Biochemist: The target is a PRD domain protein from Bacillales: MSALRERLDILFSTNTITPGAMKLCEATIERFVQPDNEKKYKKLVTHLGMAVTRIERSEELNAPPEEIMQEIRRSPHFAQAAENVKWIESQMDGELPDEERQYLIMHFVNASEI

The starting minibinder is: MSERRRRELEKVRRLAAMWGKNEIPNKLLVRVTAKILMRLAGEEEKKRAEAILERVDENFNEPDAVLRELLRAYEELR

A model of the two together, with the target as the first chain:
Amino acid sequence: MSALRERLDILFSTNTITPGAMKLCEATIERFVQPDNEKKYKKLVTHLGMAVTRIERSEELNAPPEEIMQEIRRSPHFAQAAENVKWIESQMDGELPDEERQYLIMHFVNASEI
Amino acid sequence: MSERRRRELEKVRRLAAMWGKNEIPNKLLVRVTAKILMRLAGEEEKKRAEAILERVDENFNEPDAVLRELLRAYEELR
Repeated sequence: MSALRERLDILFSTNTITPGAMKLCEATIERFVQPDNEKKYKKLVTHLGMAVTRIERSEELNAPPEEIMQEIRRSPHFAQAAENVKWIESQMDGELPDEERQYLIMHFVNASEI
Repeated sequence: MSERRRRELEKVRRLAAMWGKNEIPNKLLVRVTAKILMRLAGEEEKKRAEAILERVDENFNEPDAVLRELLRAYEELR
């Protein structure tokens, strides 16, 4: 069991993330994460689990700082990151709020650039 | 000091305040800060920002040293 999956198990067992969030995180790991890139995706997957849980619990959402998103939109990886987020949305009911979509795009761009 | 320069320096100040909060990846904070510095006028400021970006690409494991250089560059622009 990978360190990332162990972290998700802890978050789930402590009711920090919901079953729906856990299922989406597992699908996301299966799609994007390999043993040689797991570290790059740790923050993305953790954020996704927390974000879906916040949405399901009707909790407050925050977007990344605009200064960050301005640079993210300039990245050559932005278009692919946006497509990756569309894929995640295809694995869930409905669409992500714009705040959380921005955070996931940010994380995908960051994972591509390191 | 021009309004554009003031706005860009304000961005640096806001990003510096986020350091250590572990909400945004440190590498991303460093890269964004350096890019803002590169967009400011002045040959020396651009050379400094290019040197900072080179260090980020070479060695991500020293974020505190890179942050100190960014803060020094920010103070020189004030």

Structural biologist: All structures and binding effects here are computed, not measured.

Biochemist: What do the binder mutations Asn22Gly, Thr33Ile and Glu54Arg do?

Structural biologist: Predicted affinity is much higher, making this mutant the reference. None of these positions holds a steady target contact, before or after, but the binder shifts. Its Leu15, Pro25 and Arg31 now meet target Pro65, Met106 and Glu71, respectively, while its Arg39 leaves both a salt bridge and a nearby like charge. No single mutation can be credited.

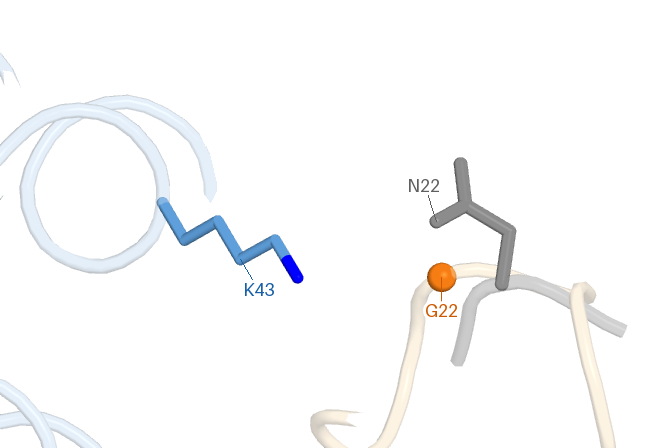
Asn22Gly near target Lys43, with the old side chain gray, the new orange and target residues blue. Dashes in these pictures mark polar contacts in a single prediction; the text goes by what most predictions agree on, which may be fewer bonds.

Biochemist: On that background, what about Glu23Lys and Leu28Met?

Structural biologist: Predicted affinity decreases. Leu28, on binder helix 2, nestles against target Ile68, Glu71, Ile72 and Met106. Methionine keeps both isoleucines but trades the others for Asn110, perhaps a looser fit. In the binder's loop, Lys23 rests on target Tyr103, which glutamate only grazes.

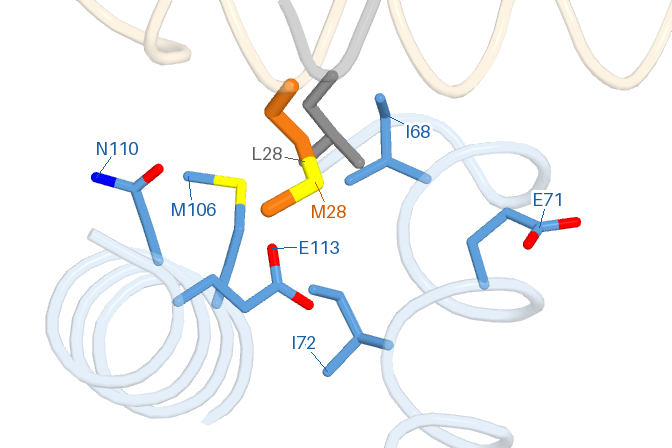
Leu28Met among target Ile68, Ile72, Met106 and Asn110.

Biochemist: And Pro25Val with Lys35Leu?

Structural biologist: The predicted effect is strongly negative, with no reliable binding arrangement. In the reference, loop residue Pro25 lies against target Met106 and Asn110, and Lys35 on helix 2 forms a salt bridge with target Glu71. Losing loop rigidity or the charge pair could be responsible.

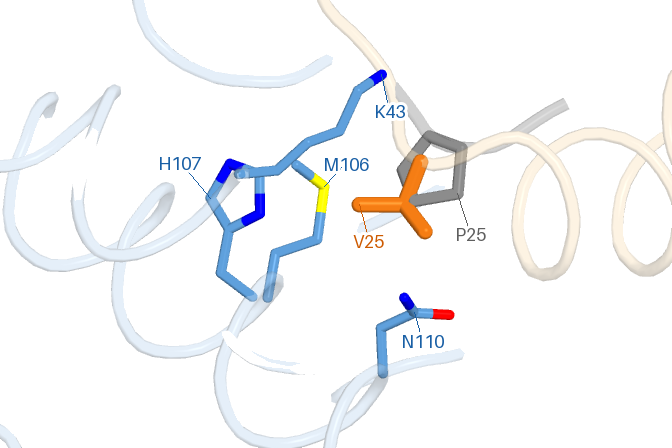
Pro25Val beside target Met106, His107 and Asn110.

Biochemist: How do Glu23Arg, Ile24Val and Leu28Ile fare?

Structural biologist: Predicted affinity is about unchanged, so the reference stays. Arg23 gains a salt bridge to target Glu100 and a backbone hydrogen bond to His107, but approaches the target's like-charged Arg54. Val24 loses target Tyr103, and Ile28 loses target Glu71 and Met106. Gains and losses may cancel.

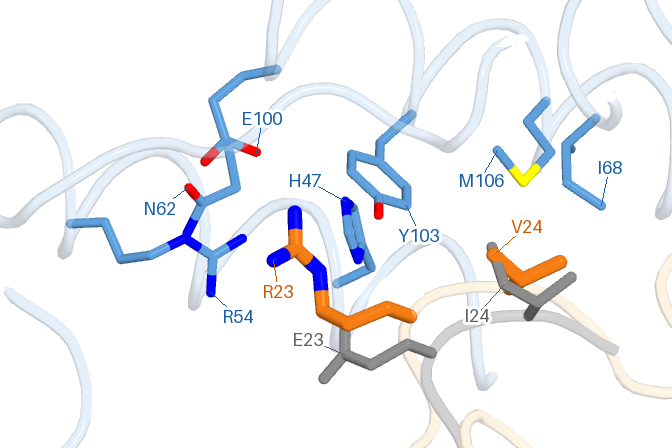
Glu23Arg and Ile24Val with target Arg54, Glu100, Tyr103 and Met106.

Biochemist: What about Lys11Tyr and Pro25Tyr?

Structural biologist: This mutant is a far poorer predicted binder and cannot be placed with confidence. Lys11, on helix 1, ordinarily touches target Glu67. Tyrosine removes a positive charge there, and at position 25 it may be too bulky for proline's niche.

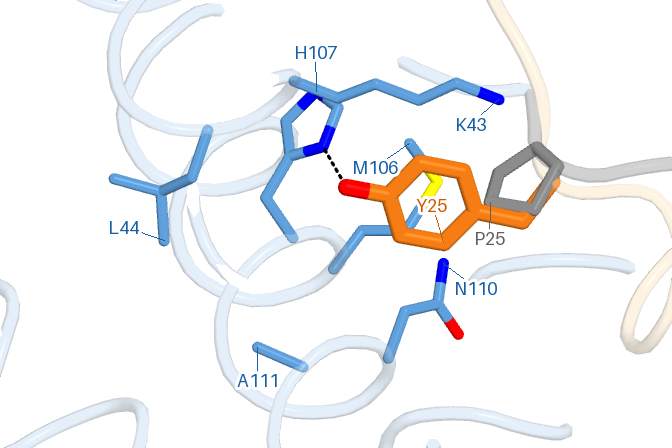
Pro25Tyr near target Lys43, Met106 and Asn110.

Biochemist: Leu15Phe together with Ile24Val?

Structural biologist: Predicted affinity decreases sharply. On helix 1, Leu15 contacts target Pro65 and Ile68; phenylalanine exchanges Ile68 for Glu67, while Val24 again loses target Tyr103. Since Ile24Val also appears in a neutral mutant, suspicion falls on the aromatic ring's fit, though neither mutation is isolated.

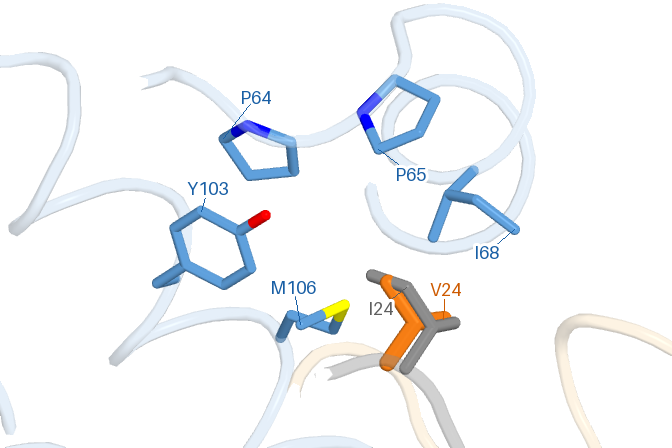
Ile24Val with target Ile68, Tyr103 and Met106.

Biochemist: And Leu15Ile with Leu29Asn?

Structural biologist: That pair is computed to be highly unfavorable. Ile15 keeps target Ile68 but swaps Pro65 for Glu67, and binder Ile24 loses its hold on Ile68. Position 29, on helix 2, only brushes the target either way. Altered branching may matter, or asparagine may destabilize the helix.

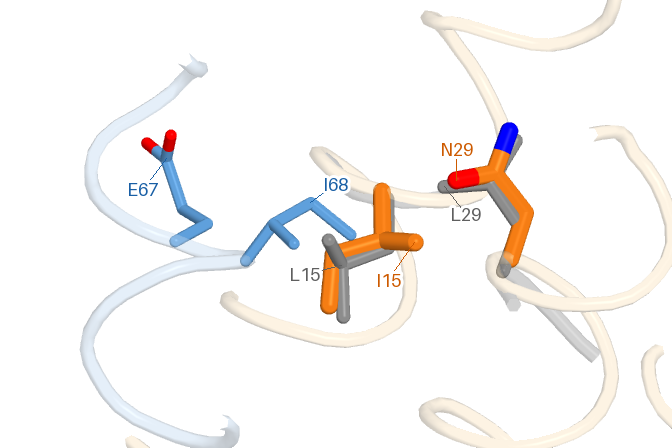
Leu15Ile and Leu29Asn near target Glu67 and Ile68, with the old binder superimposed on the new pose.

Biochemist: What happens with Met18Val and Val32Arg?

Structural biologist: Predicted affinity is much lower, and no dependable complex emerges. In the reference, Met18 on helix 1 leans on target Pro65, while Val32 on helix 2 sits against target Glu67, Ile68 and Glu71. Valine may lack methionine's reach, and arginine may crowd its site despite the acidic neighbors.

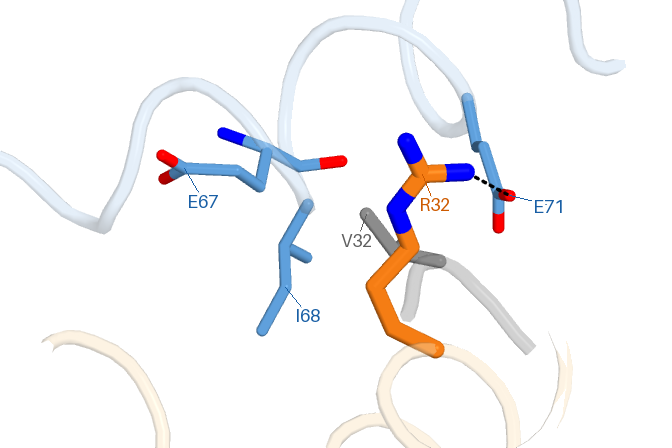
Val32Arg facing target Glu67, Ile68 and Glu71.

Biochemist: How about Arg14Lys, Arg31Trp and Ile36Trp?

Structural biologist: The predicted effect is negative. Lys14 preserves a salt bridge to target Glu67. On helix 2, Trp31 replaces a salt bridge to target Glu113 with broader packing, and Trp36 gains a hydrogen bond to target Glu71. However, binder Lys11, Leu15 and Pro25 each lose a contact, suggesting that the added bulk disturbs the existing fit.

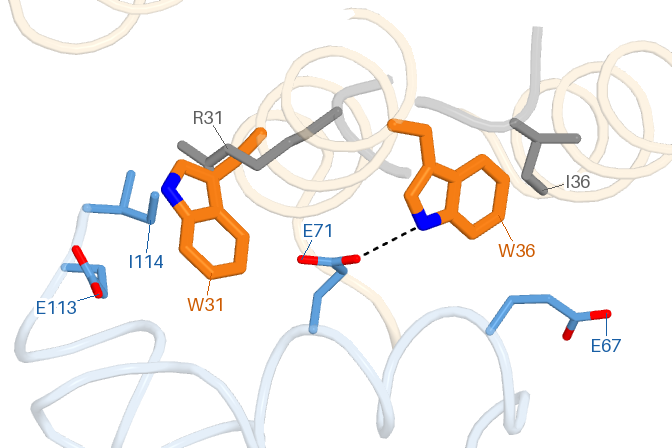
Arg31Trp and Ile36Trp with target Glu67, Glu71, Glu113 and Ile114.

Biochemist: Leu15Pro, Glu23Asp and Leu28Val?

Structural biologist: They make a poorer predicted binder. Pro15 loses target Pro65 and Ile68, Val28 loses target Ile68, Glu71 and Ile72, and Asp23 remains peripheral. Shortening both leucines probably uncovers the hydrophobic patch, and proline may also distort helix 1.

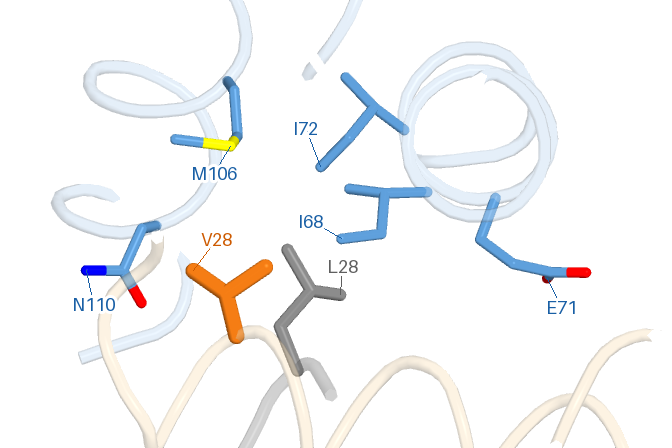
Leu28Val among target Ile68, Ile72, Met106 and Asn110.

Biochemist: What do Arg31Lys and Ile36Thr do?

Structural biologist: Predicted affinity is lower. The salt bridge from position 31 moves from target Glu113 to Glu71, and Thr36 gives up a marginal contact with target Glu67. These modest changes offer no clear explanation.

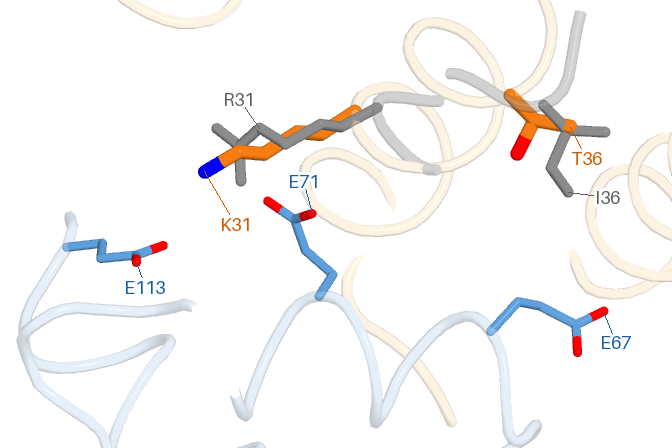
Arg31Lys and Ile36Thr near target Glu67, Glu71 and Glu113.

Biochemist: And Lys11Met with Met18Arg?

Structural biologist: The combination is computed to be very unfavorable. Both positions keep their target partners, Glu67 and Pro65 respectively, although binder Ile24 loses target Tyr103. The chemistry may be mismatched: a positive charge disappears beside an acid, and another appears against a nonpolar ring.

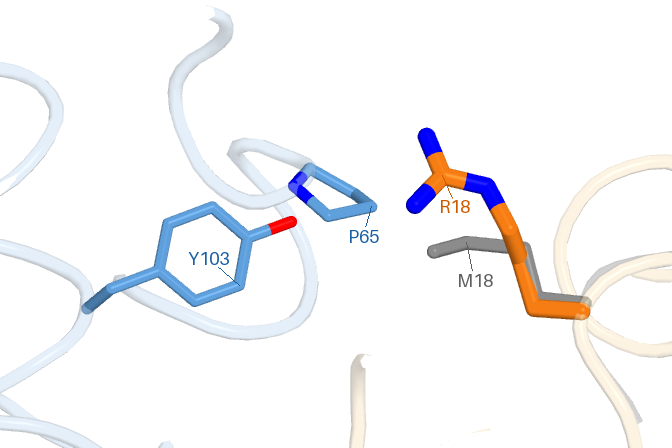
Met18Arg with target Pro65 and Tyr103.

Biochemist: What about Leu28Tyr and Val32Lys?

Structural biologist: Predicted affinity decreases steeply, leaving the binder's placement uncertain. Both original side chains cover target Ile68 and Glu71, so a large polar ring and a long charged chain plausibly fit badly in this close-packed area.

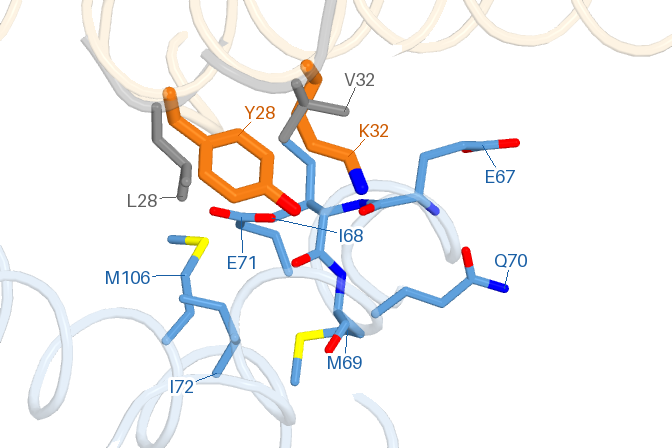
Leu28Tyr and Val32Lys, superimposed on the reference pose, near target Ile68, Glu71 and Ile72.

Biochemist: Lys11Glu, Pro25Glu and Arg78Ala?

Structural biologist: Their predicted effect is severely negative, with no trustworthy pose. Glu11 could repel target Glu67, and Glu25 would put a charge where proline meets target Met106. Arg78, at the binder's end, has no steady target contact to lose.

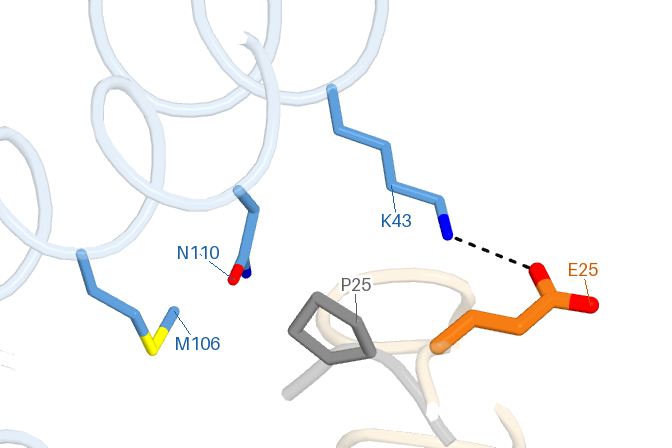
Pro25Glu beside target Lys43, Met106 and Asn110.

Biochemist: How do Arg4Ala and Ala73Ile fare?

Structural biologist: Predicted affinity increases, and this mutant becomes the reference. The positions, on helices 1 and 4, have no persistent target contact in either form, and binder Arg31 loses its packing against target Glu71 and its bridge to Glu113. The contacts do not explain the gain; an effect on the binder's own fold is possible.

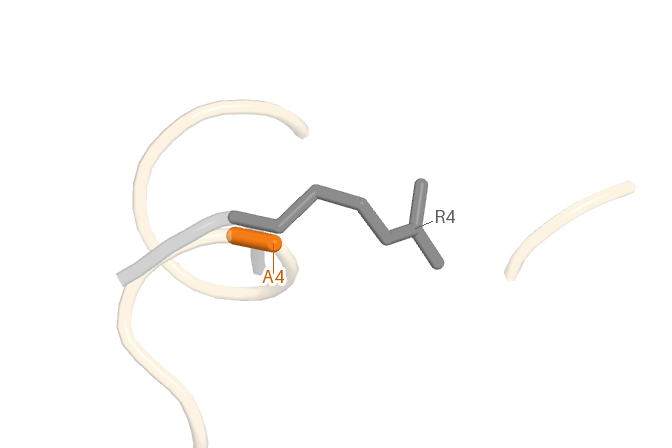
Arg4Ala, with no target residue close enough to draw.

Biochemist: From there, Met18Ala and Asn26Asp?

Structural biologist: Predicted affinity is far lower. Ala18 scarcely reaches target Pro65, while position 26 on helix 2 stays off the interface. Lost methionine packing is the likelier cause, despite new contacts from the binder's loop to target Tyr103 and His107.

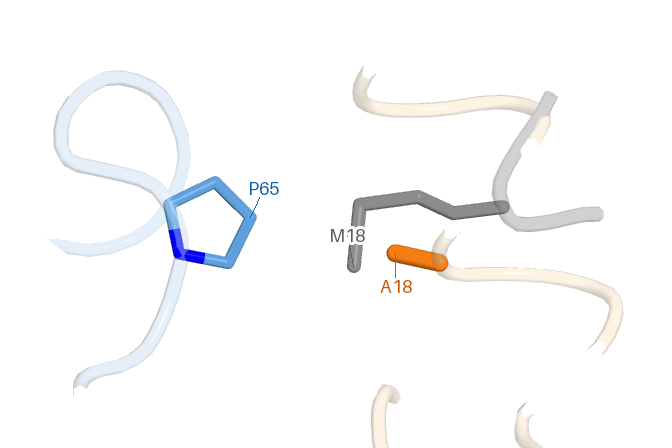
Met18Ala opposite target Pro65.

Biochemist: And Leu15Lys with Met18Leu?

Structural biologist: This is a much poorer predicted binder, without a credible docked structure. In the current reference, Leu15 touches target Pro65, Glu67 and Ile68, and Met18 shares that proline. Lysine probably brings charge into a largely nonpolar contact, and leucine may not reproduce methionine's shape.

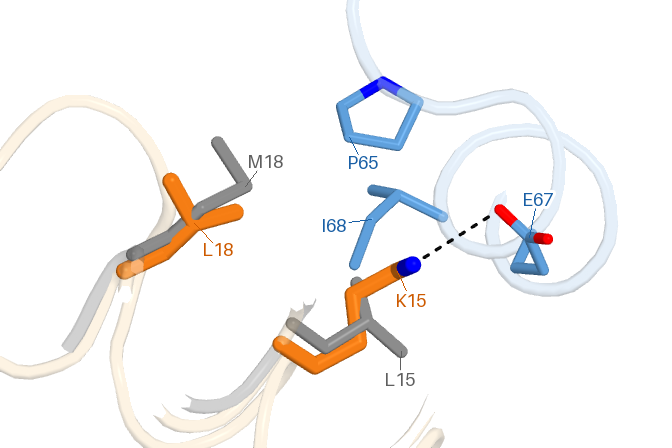
Leu15Lys and Met18Leu with target Pro65, Glu67 and Ile68.

Biochemist: What about Val30Ala and Arg78Gln?

Structural biologist: The pair is computed to be favorable and joins the reference. Neither position 30, on helix 2, nor terminal position 78 steadily engages the target before or after, so direct contacts leave the improvement unexplained.

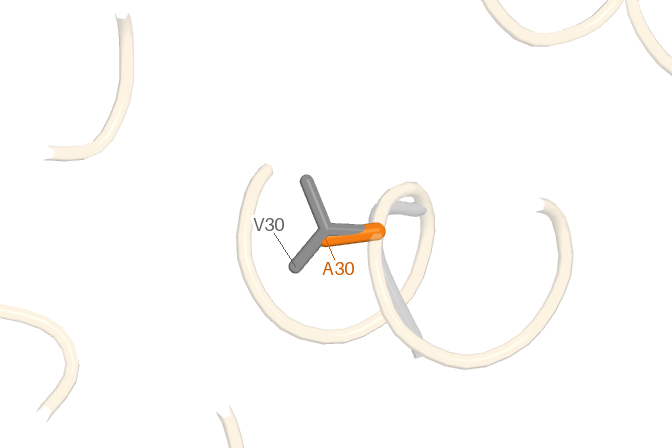
Val30Ala, with no target residue close enough to draw.

Biochemist: Which design ranks highest overall?

Structural biologist: That mutant does, with predicted affinity far higher than the start and a confidently modelled interface. It carries Arg4Ala, Asn22Gly, Val30Ala, Thr33Ile, Glu54Arg, Ala73Ile and Arg78Gln: MSEARRRELEKVRRLAAMWGKGEIPNKLLARVIAKILMRLAGEEEKKRAEAILRRVDENFNEPDAVLRELLRIYEELQ

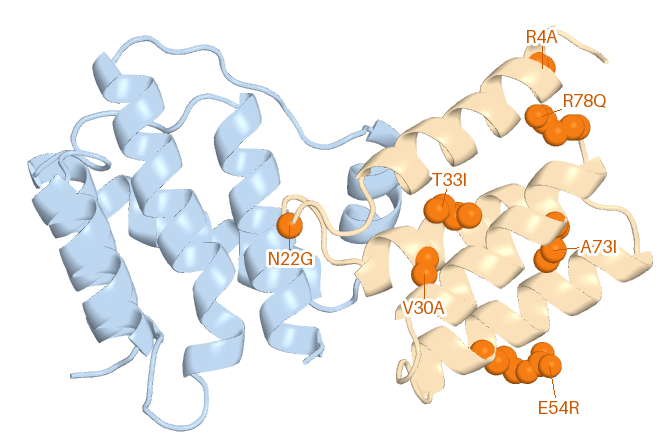
The whole final complex, target pale blue and binder pale orange, with side chains that differ from the start as orange spheres.

Biochemist: So what does this target want from a binder?

Structural biologist: The predictions favor closely fitting nonpolar side chains over target Pro65, Ile68, Ile72, Tyr103 and Met106. The binder supplies Leu15 and Met18 from helix 1, Ile24 and Pro25 from the loop, and Leu28 and Val32 from helix 2. Around these, the predictions favor positive charges: Lys11 beside target Glu67, and Arg31 and Lys35 pairing with target Glu71.

They disfavor mutants that bring charges or aromatic bulk into the nonpolar set, shorten Met18 or replace Pro25, though the mutations come in groups and individual blame is uncertain. Every predicted gain keeps the contacting residues and changes positions outside the interface.